# Shaping a minibinder against pyrrolidone-carboxylate peptidase

Target, pyrrolidone-carboxylate peptidase from Corynebacterium: MKSVALAGAAALSVGVAAPAASASESAPTVVLTSYGAFTRDHNSSGEVAEKAKEILEQEGVQVIYQEIPTEWGSFASNLENLLEENDPDAIISLGERSGNLNAPAVELMGFNQRQGNDAVGAPGNGPVSEGGPAQRQAPEENRAAQKAASAAGNKINISYNAGRYLCNAALYTNLGFLEEGRVAHAGFVHVPARAKGAPQIEKDGEAVASFVKNLVG

Starting minibinder: QSPEEKLIDQMQNFMNLMKNFLEVMEELNDDDDDEDDKLDQLMELIEVMVEIVQQIMQQIMKMMEEEQQQ

The predicted pose of the binder on its target:
């Protein structure tokens, strides 16, 4: 006979129910990061991240947001500390892409390479992770989540070339956490460079939120 | 990880990228608005696939050199 004993189950649901268990028990927790200003006076990823966080929280996702300094020497330890402090279900980083990008792009490939000077003038060279694989591919679920966000009416694309600067390194590092089983979901979204407070930032944030919700959902 | 396991992993990565390439090709046929973006994605995929082939060749050459030294 099953031990689903009706009296025992009823007593457990009444007598031992933790406070706010229904409010926080099944809510996914997402670490969302952005990067600070570098070549421009402003970096759009922070504003997009804050908008995405607002939307995700309204939809029942717990979001821990932090801006990461654009520095070779510290970016990985900042990401590591966020995982250790919060034990999240997912880590998603945002960064600004200069040039012609007109909508967020989910990056699907990270490379174990570093090129370019960071925000404090330190040069990037060599691998992101000594001894790690030459590249890491985002899992199929990331592309599926991007397709779902696009099908919901958002402008959001994919990319296979995150460059070889800090945004690429963050993606490669996040996918490493996924490979190690430290998170269930990981990724990176490049966002367009916009003027501070530009109205398009709301649409960018909605697209990122839809992607994240479909990924952890 | 053994040299053979590294080689198998790289071959699997190549096959996954080929699947992605075919998917983008199908989207190119269906999407008139973003044709340039899809072409860029195909070029990105080709570049990564070439890098993986180069890594595979380097791994094979390394394994052959180790065999000759024995």
């Amino acid at each position: 006979m099953k031990s689903v004993a009706l009296a025992g189950a009823a007593a457990l649901s009444v007598g031992v129910a933790a406070p706010a268990a229904s409010a926080s028990e099944s809510a996914p927790t997402v670490v969302l990061t952005s990067y600070g200003a570098f070549t421009r006076d402003h970096n759009s990823s922070g504003e997009v991240a804050e908008k995405a966080k607002e939307i995700l929280e309204q939809e029942g996702v717990q979001v821990i947001y932090q801006e990461i300094p654009t520095e070779w020497g510290s970016f990985a330890s900042n990401l590591e500390n966020l995982l250790e402090e919060n034990d999240p279900d997912a880590i998603i980083s945002l960064g600004e892409r200069s040039g012609n990008l007109n909508a967020p792009a989910v990056e699907l490939m990270g490379f174990n390479q570093r090129q370019g000077n960071d925000a404090v003038g330190a040069p990037g060279n060599g691998p992101v992770s000594e001894g790690g694989p030459a590249q890491r591919q985002a899992p199929e679920e990331n592309r599926a989540a991007q397709k779902a966000a696009s099908a919901a009416g958002n402008k959001i694309n994919i990319s296979y070339n995150a460059g070889r600067y800090l945004c690429n390194a963050a993606l490669y590092t996040n996918l490493g956490f996924l490979e190690e089983g430290r998170v269930a979901h990981a990724g990176f979204v490049h966002v367009p460079a916009r003027a501070k407070g530009a109205p398009q930032i709301e649409k960018d944030g909605e697209a990122v939120a839809s992607f994240v919700k479909n990924l952890v959902g | 990880q053994s040299p053979e396991e590294k080689l198998i992993d790289q071959m699997q990565n190549f096959m996954n990228l080929m699947k992605n390439f075919l998917e983008v090709m199908e989207e190119l046929n269906d999407d008139d608005d973003d044709e340039d973006d899809k072409l860029d994605q195909l070029m990105e995929l080709i570049e990564v696939m070439v890098e993986i082939v180069q890594q595979i060749m380097q791994q094979i050459m390394k394994m052959m050199e180790e065999e000759q030294q024995q």

The site spans strands and loops of the target. M109, F111 and Y160 offer nonpolar surface, Q135, Q137 and N161 offer hydrogen-bonding groups, and R143 and R164 carry positive charge. The binder meets this site with two helices. It has 70 residues, so any higher residue number belongs to the target.

All structures and effects on binding here are computed, not measured. Each step makes changes to the baseline, the best design so far, and is compared with it.

## Around target Y160 and its neighbors

Step 1. What does N20Q/E27A/L45R do to the starting design?

Prediction: It underperforms in silico and is dropped. In the starting design, binder N20 and L45 rest against target Y160, and E27 forms a salt bridge with R143. The variant cannot be placed reliably, so its contacts are unknown. Removing the bridging acid or putting a charge in leucine's place could each be costly.

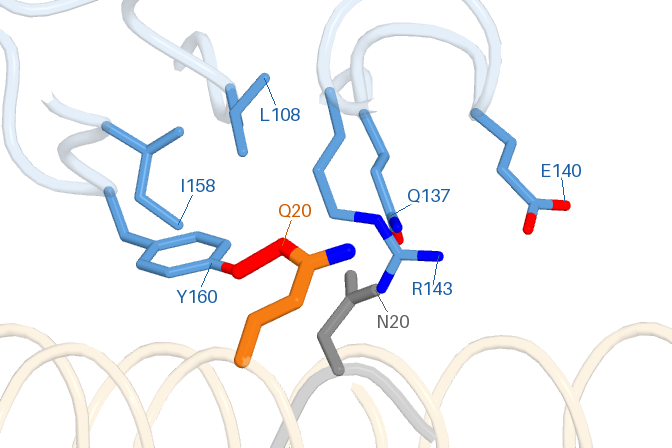
N20Q is shown with the old side chain in gray, the new one in orange and target residues, including R143 and Y160, in blue. In every panel, a dashed line is a polar contact in that particular model; only those that persist from model to model count as bonds in the text.

Step 2. How does D40Q/E44Q/Q68A fare?

Prediction: It is superior by the score and becomes the baseline. Binder Q44, like the glutamate before it, lies against target Y160 and N161 and hydrogen-bonds to the Y160 backbone. Positions 40 and 68 make no lasting contact before or after, so the contacts do not explain the gain.

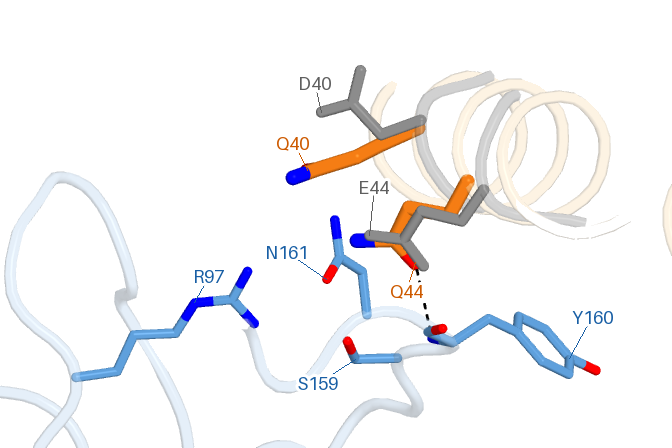
E44Q and D40Q appear with target R97, S159, Y160 and N161.

Step 3. What follows from Q44E/E47H/V48I?

Prediction: The set is computed to be unfavorable, and the baseline stands. Binder E44 keeps the backbone hydrogen bond but stops packing against target Y160, and position 47 loses its faint touch on N161. I48 adds Y160 to valine's contacts with M109 and F111, while E51 parts from F111 and Q113. These losses may outweigh the added packing.

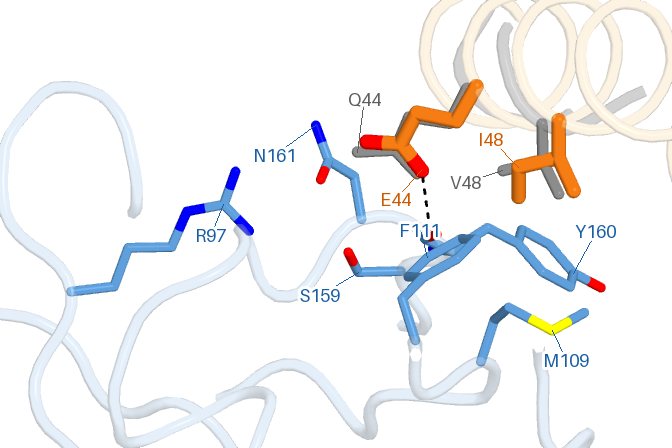
Q44E and V48I are drawn with target M109, F111, Y160 and N161.

Step 4. What is the effect of Q10M/D37H/I52Y?

Prediction: Predicted binding is far weaker, so the changes are discarded. In the baseline, binder I52 sits against target Q135, Q10 grazes A134 and Q135, and D37 grazes N157. No dependable arrangement emerges for the variant. Tyrosine may be too bulky at 52, though it is not tested alone.

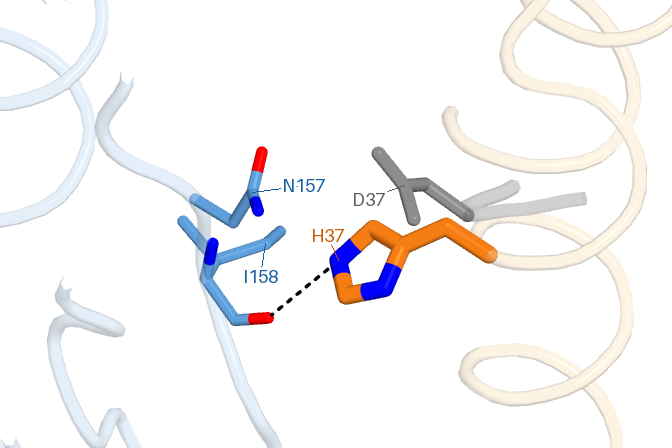
D37H is shown with target N157 and I158.

Step 5. How does M15L/N20V compare?

Prediction: It outperforms the baseline in silico and replaces it. Binder N20 only brushes target Y160, and V20 brushes both Y160 and R143. Position 15 has no stable contact either way, while Q41 gains packing against Y160. A small nonpolar side chain may suit the neighborhood of this aromatic ring better than an amide, but M15L could also contribute.

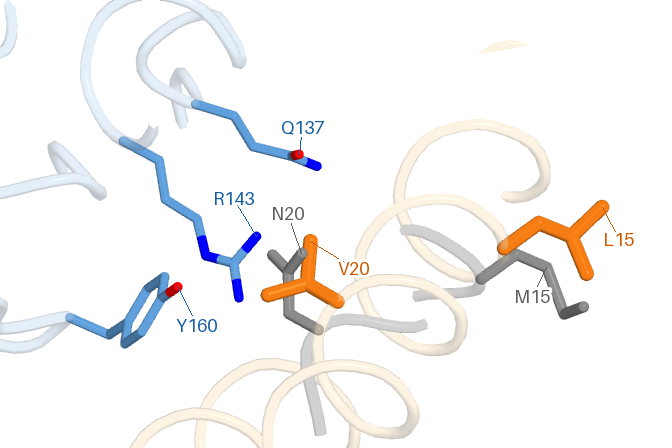
N20V and M15L appear with target Q137, R143 and Y160.

## The M109 and F111 patch and the A134 loop

Step 6. What happens with N13V/D37Q/V48S?

Prediction: The set is computed to be favorable and is carried forward. Binder position 13 trades a backbone hydrogen bond to target Q137 for packing against A134 and Q135. Q37 turns a faint contact with N157 into a hydrogen bond. S48 gives up M109, keeps F111 and hydrogen-bonds to R164, which valine's side chain cannot do.

The binder also shifts. D9 bonds to the A134 backbone, V20 reaches M109 and Q44 bonds to S159, while L17 leaves Q137 and E23 loses its salt bridge to R143. No single change can take the credit.

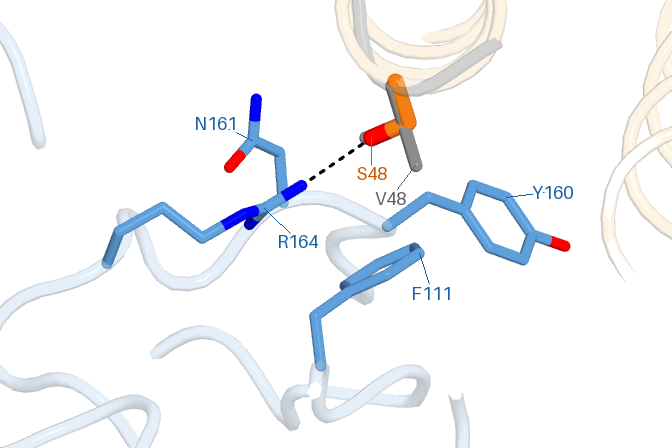
V48S is shown with target F111, Y160, N161 and R164, with the old binder laid onto the new pose.

Step 7. What does V20I do on its own?

Prediction: It is inferior by the score, so valine stays. Both side chains contact target M109 and Y160, but binder E51 loses its hydrogen bond to Q113. Isoleucine's extra carbon finds no new partner and may nudge the binder enough to disturb a contact elsewhere.

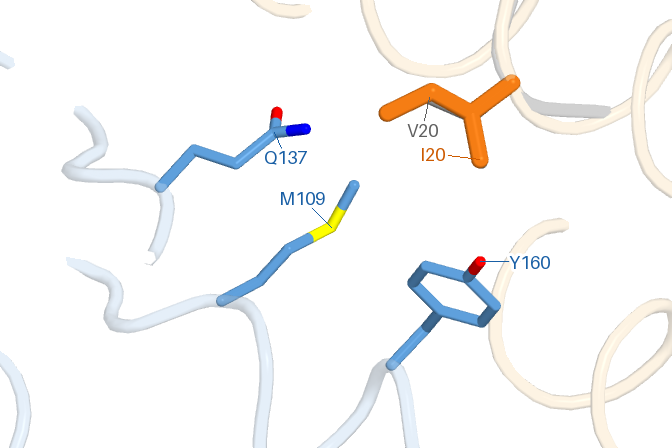
V20I is drawn with target M109, Q137 and Y160.

Step 8. What does Q10W do on its own?

Prediction: Predicted binding is stronger, and W10 joins the baseline. Glutamine has no consistent partner here, whereas tryptophan lies against target N112, Q113 and A134. Binder D9 gains packing against A134, and V13 and L17 against F111. The broad ring and the added packing apparently outweigh the loss of polar links from S48 to R164 and from E51 to Q113 and R164.

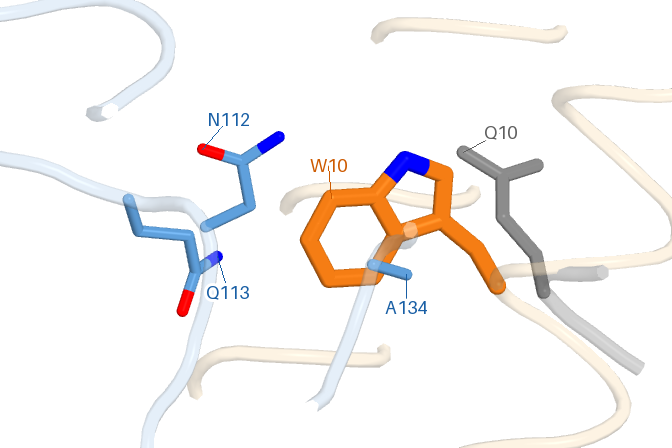
Q10W appears with target N112, Q113 and A134.

Step 9. How does W10E/D30E fare?

Prediction: The pair underperforms in silico and is set aside. Of tryptophan's partners, binder E10 retains only a glancing contact with target A134, and I52 comes away from F111. Position 30 has no stable contact in either form, so losing the ring is the likelier cause.

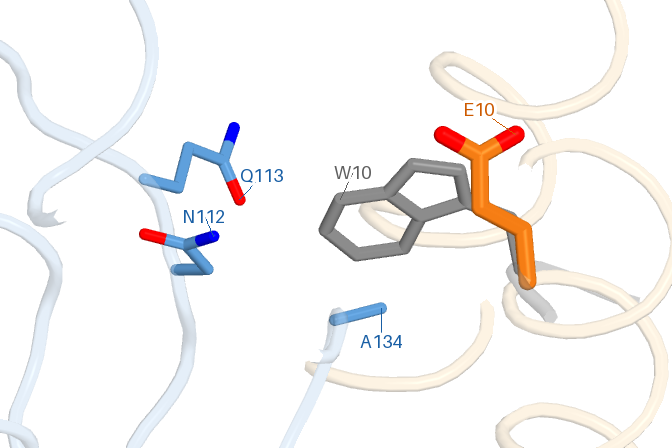
W10E appears with target N112, Q113 and A134.

## The nonpolar patch and its polar surroundings

Step 10. What comes of Q37R/L45R?

Prediction: It is computed to be strongly unfavorable and is not kept. In the baseline, binder Q37 hydrogen-bonds to target N157 and L45 leans on Y160. The variant has no trustworthy placement, as in step 1, which also contains L45R. This suggests that a long, charged side chain fits poorly at 45, although neither step isolates it.

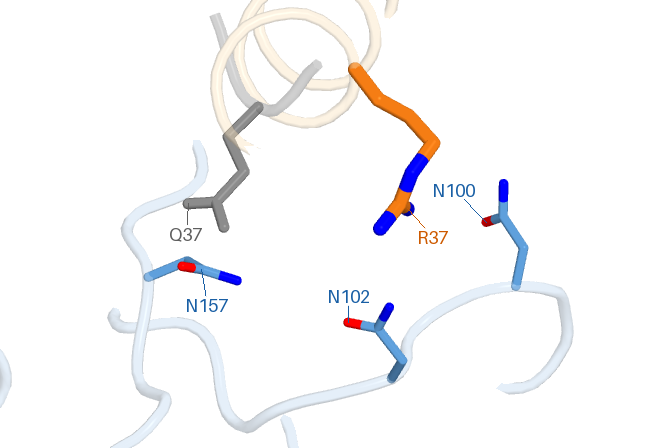
Q37R is shown with target N100, N102 and N157, with the variant laid onto the earlier design's pose.

Step 11. How does N16T/I52V/Q55M compare?

Prediction: It is about level by the score, and the baseline is retained. Binder position 16 exchanges its hydrogen bond to target Q135 for light contact with Q135 and Q137. V52 meets F111 as isoleucine does, and M55 replaces a hydrogen bond to Q113 with packing. The effects may be small or may cancel.

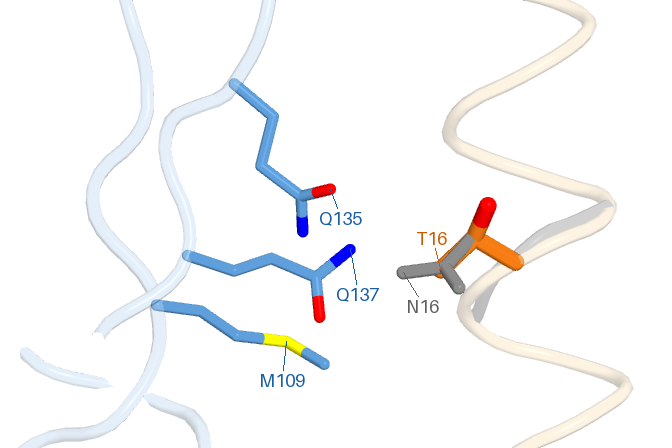
N16T is drawn with target M109, Q135 and Q137.

Step 12. What is the effect of E27L/E51G/Q55K?

Prediction: Predicted binding is much weaker, and the set is dropped. Binder L27 cannot keep the salt bridge to target R143. Position 51 loses its hydrogen bond to Q115 and its packing against R164, leaving a backbone hydrogen bond to R164. K55 merely skims Q113 and A134, where glutamine bonds to Q113.

The binder shifts, with W10 leaving N112 and Q113 and D9 losing its bond to A134. New salt bridges from K19 to E140 and from E23 to R143 evidently do not compensate.

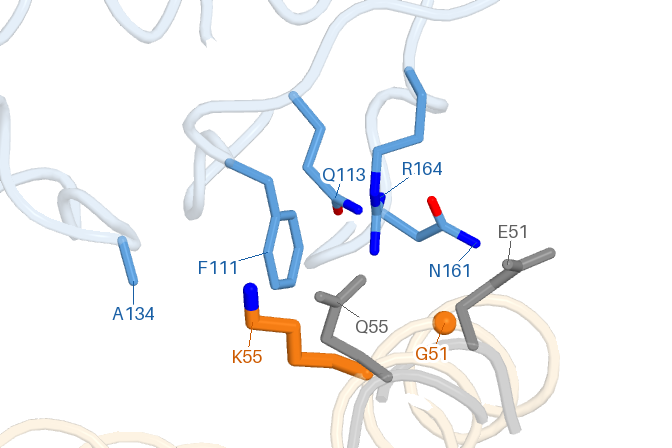
E51G and Q55K are shown with target F111, Q113, A134 and R164, with the old binder laid onto the new pose.

Step 13. What happens with L17F/K38R/E47R?

Prediction: It is far inferior by the score, so the baseline holds. The binder sits differently, with F17 against target Y160 instead of leucine's partners, M109 and F111. Position 47 loses its hydrogen bond to N161, and position 38 no longer holds a positive charge near R143. Phenylalanine may not fit leucine's space, but the charge reversal at 47 could also be responsible.

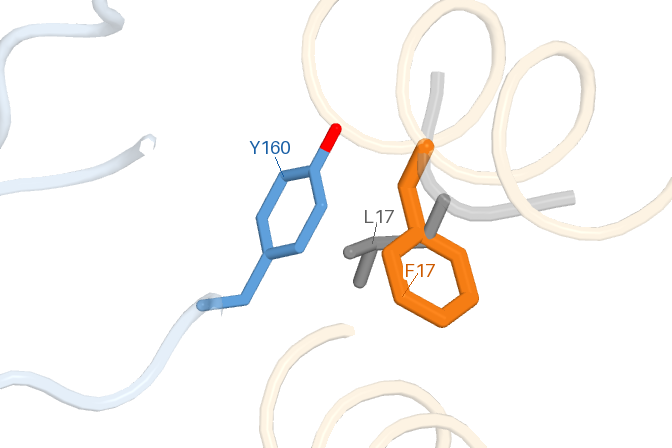
L17F is shown with target Y160, with the old binder laid onto the new pose.

Step 14. What follows from V20L/E27R/Q41A?

Prediction: It underperforms by a wide margin in silico and is discarded. Binder L20 keeps valine's contacts with target M109 and Y160, but R27 forfeits the salt bridge to R143, and A41 keeps Y160 while losing I158. D9 comes away from A134, and Q37 loses its bond to N157. Every step that replaces E27 loses ground, which suggests that its negative charge matters, although other changes always accompany it.

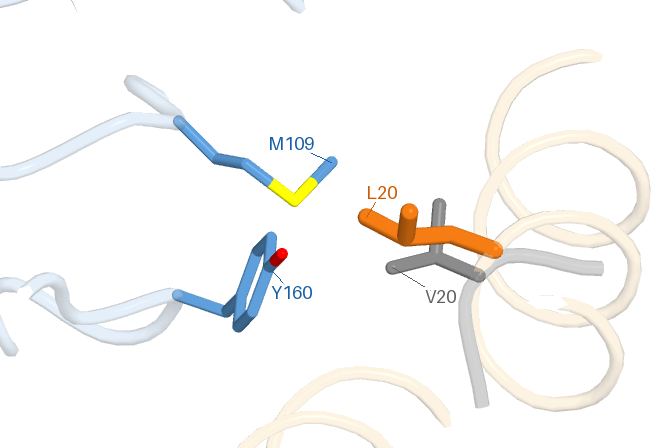
V20L is drawn with target M109 and Y160.

Step 15. How does Q37D/S48N/I52T fare?

Prediction: The set is computed to be favorable and becomes the baseline. Where binder S48 contacts only target F111, N48 also lies against N161 and hydrogen-bonds to R164 and the Y160 backbone. An amide can both donate and accept hydrogen bonds, which plausibly suits this spot. That may offset the fading contacts of D37 with N157 and T52 with F111, and the lost packing of W10 against N112 and L17 against F111. The three changes are not tested separately.

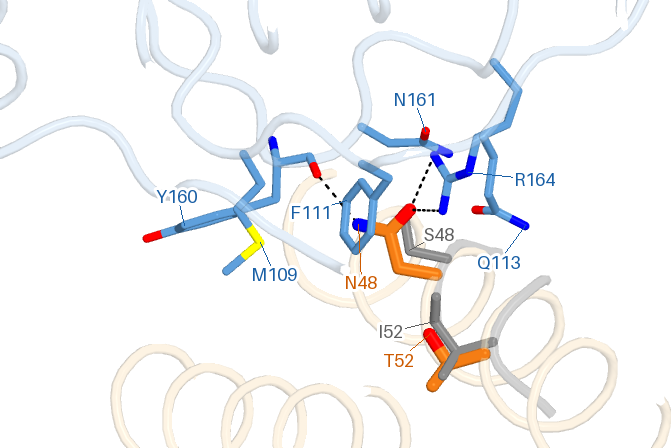
S48N and I52T appear with target F111, Y160, N161 and R164.

## The whole interface

The best design overall comes from step 15: QSPEEKLIDWMQVFLNLMKVFLEVMEELNDDDDDEDDKLQQLMQLIENMVETVQQIMQQIMKMMEEEAQQ

It carries Q10W/N13V/M15L/N20V/D40Q/E44Q/V48N/I52T/Q68A, with position 37 back to its original aspartate. It is far superior to the start by the score, and its interface is modelled with confidence.

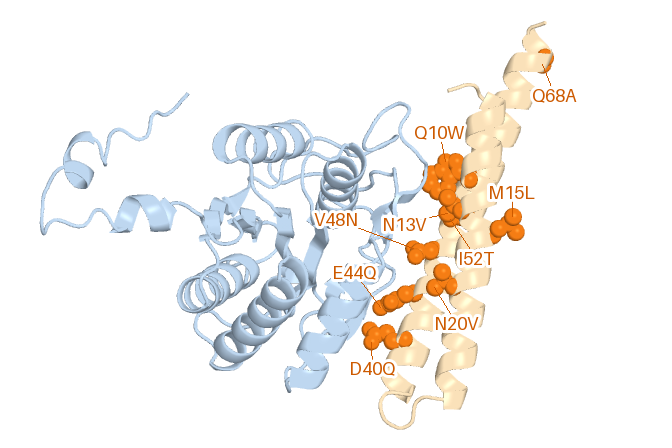
The final complex is shown with the target in pale blue, the binder in pale orange and side chains that differ from the start as orange spheres.

## What this target wants from a binder

The predictions favor nonpolar side chains over target M109, F111 and Y160, supplied by binder V13, L17, V20, V24 and L45. Two preferences rest on single changes: tryptophan over glutamine at 10, where the ring ends up against F111, Q113 and A134, and valine over the larger isoleucine at 20.

Around that packing, they favor well-matched polar groups, though this evidence comes from combined changes. The amides of binder Q44 and N48 bond to the target's Y160 backbone, and N48 also reaches R164. Among the acids, E27 pairs with R143, E47 with N161 and E51 with Q115.

The predictions argue against removing those acids, placing arginine at 45, or introducing aromatic rings at 17 or 52, although each of these is seen only alongside other changes.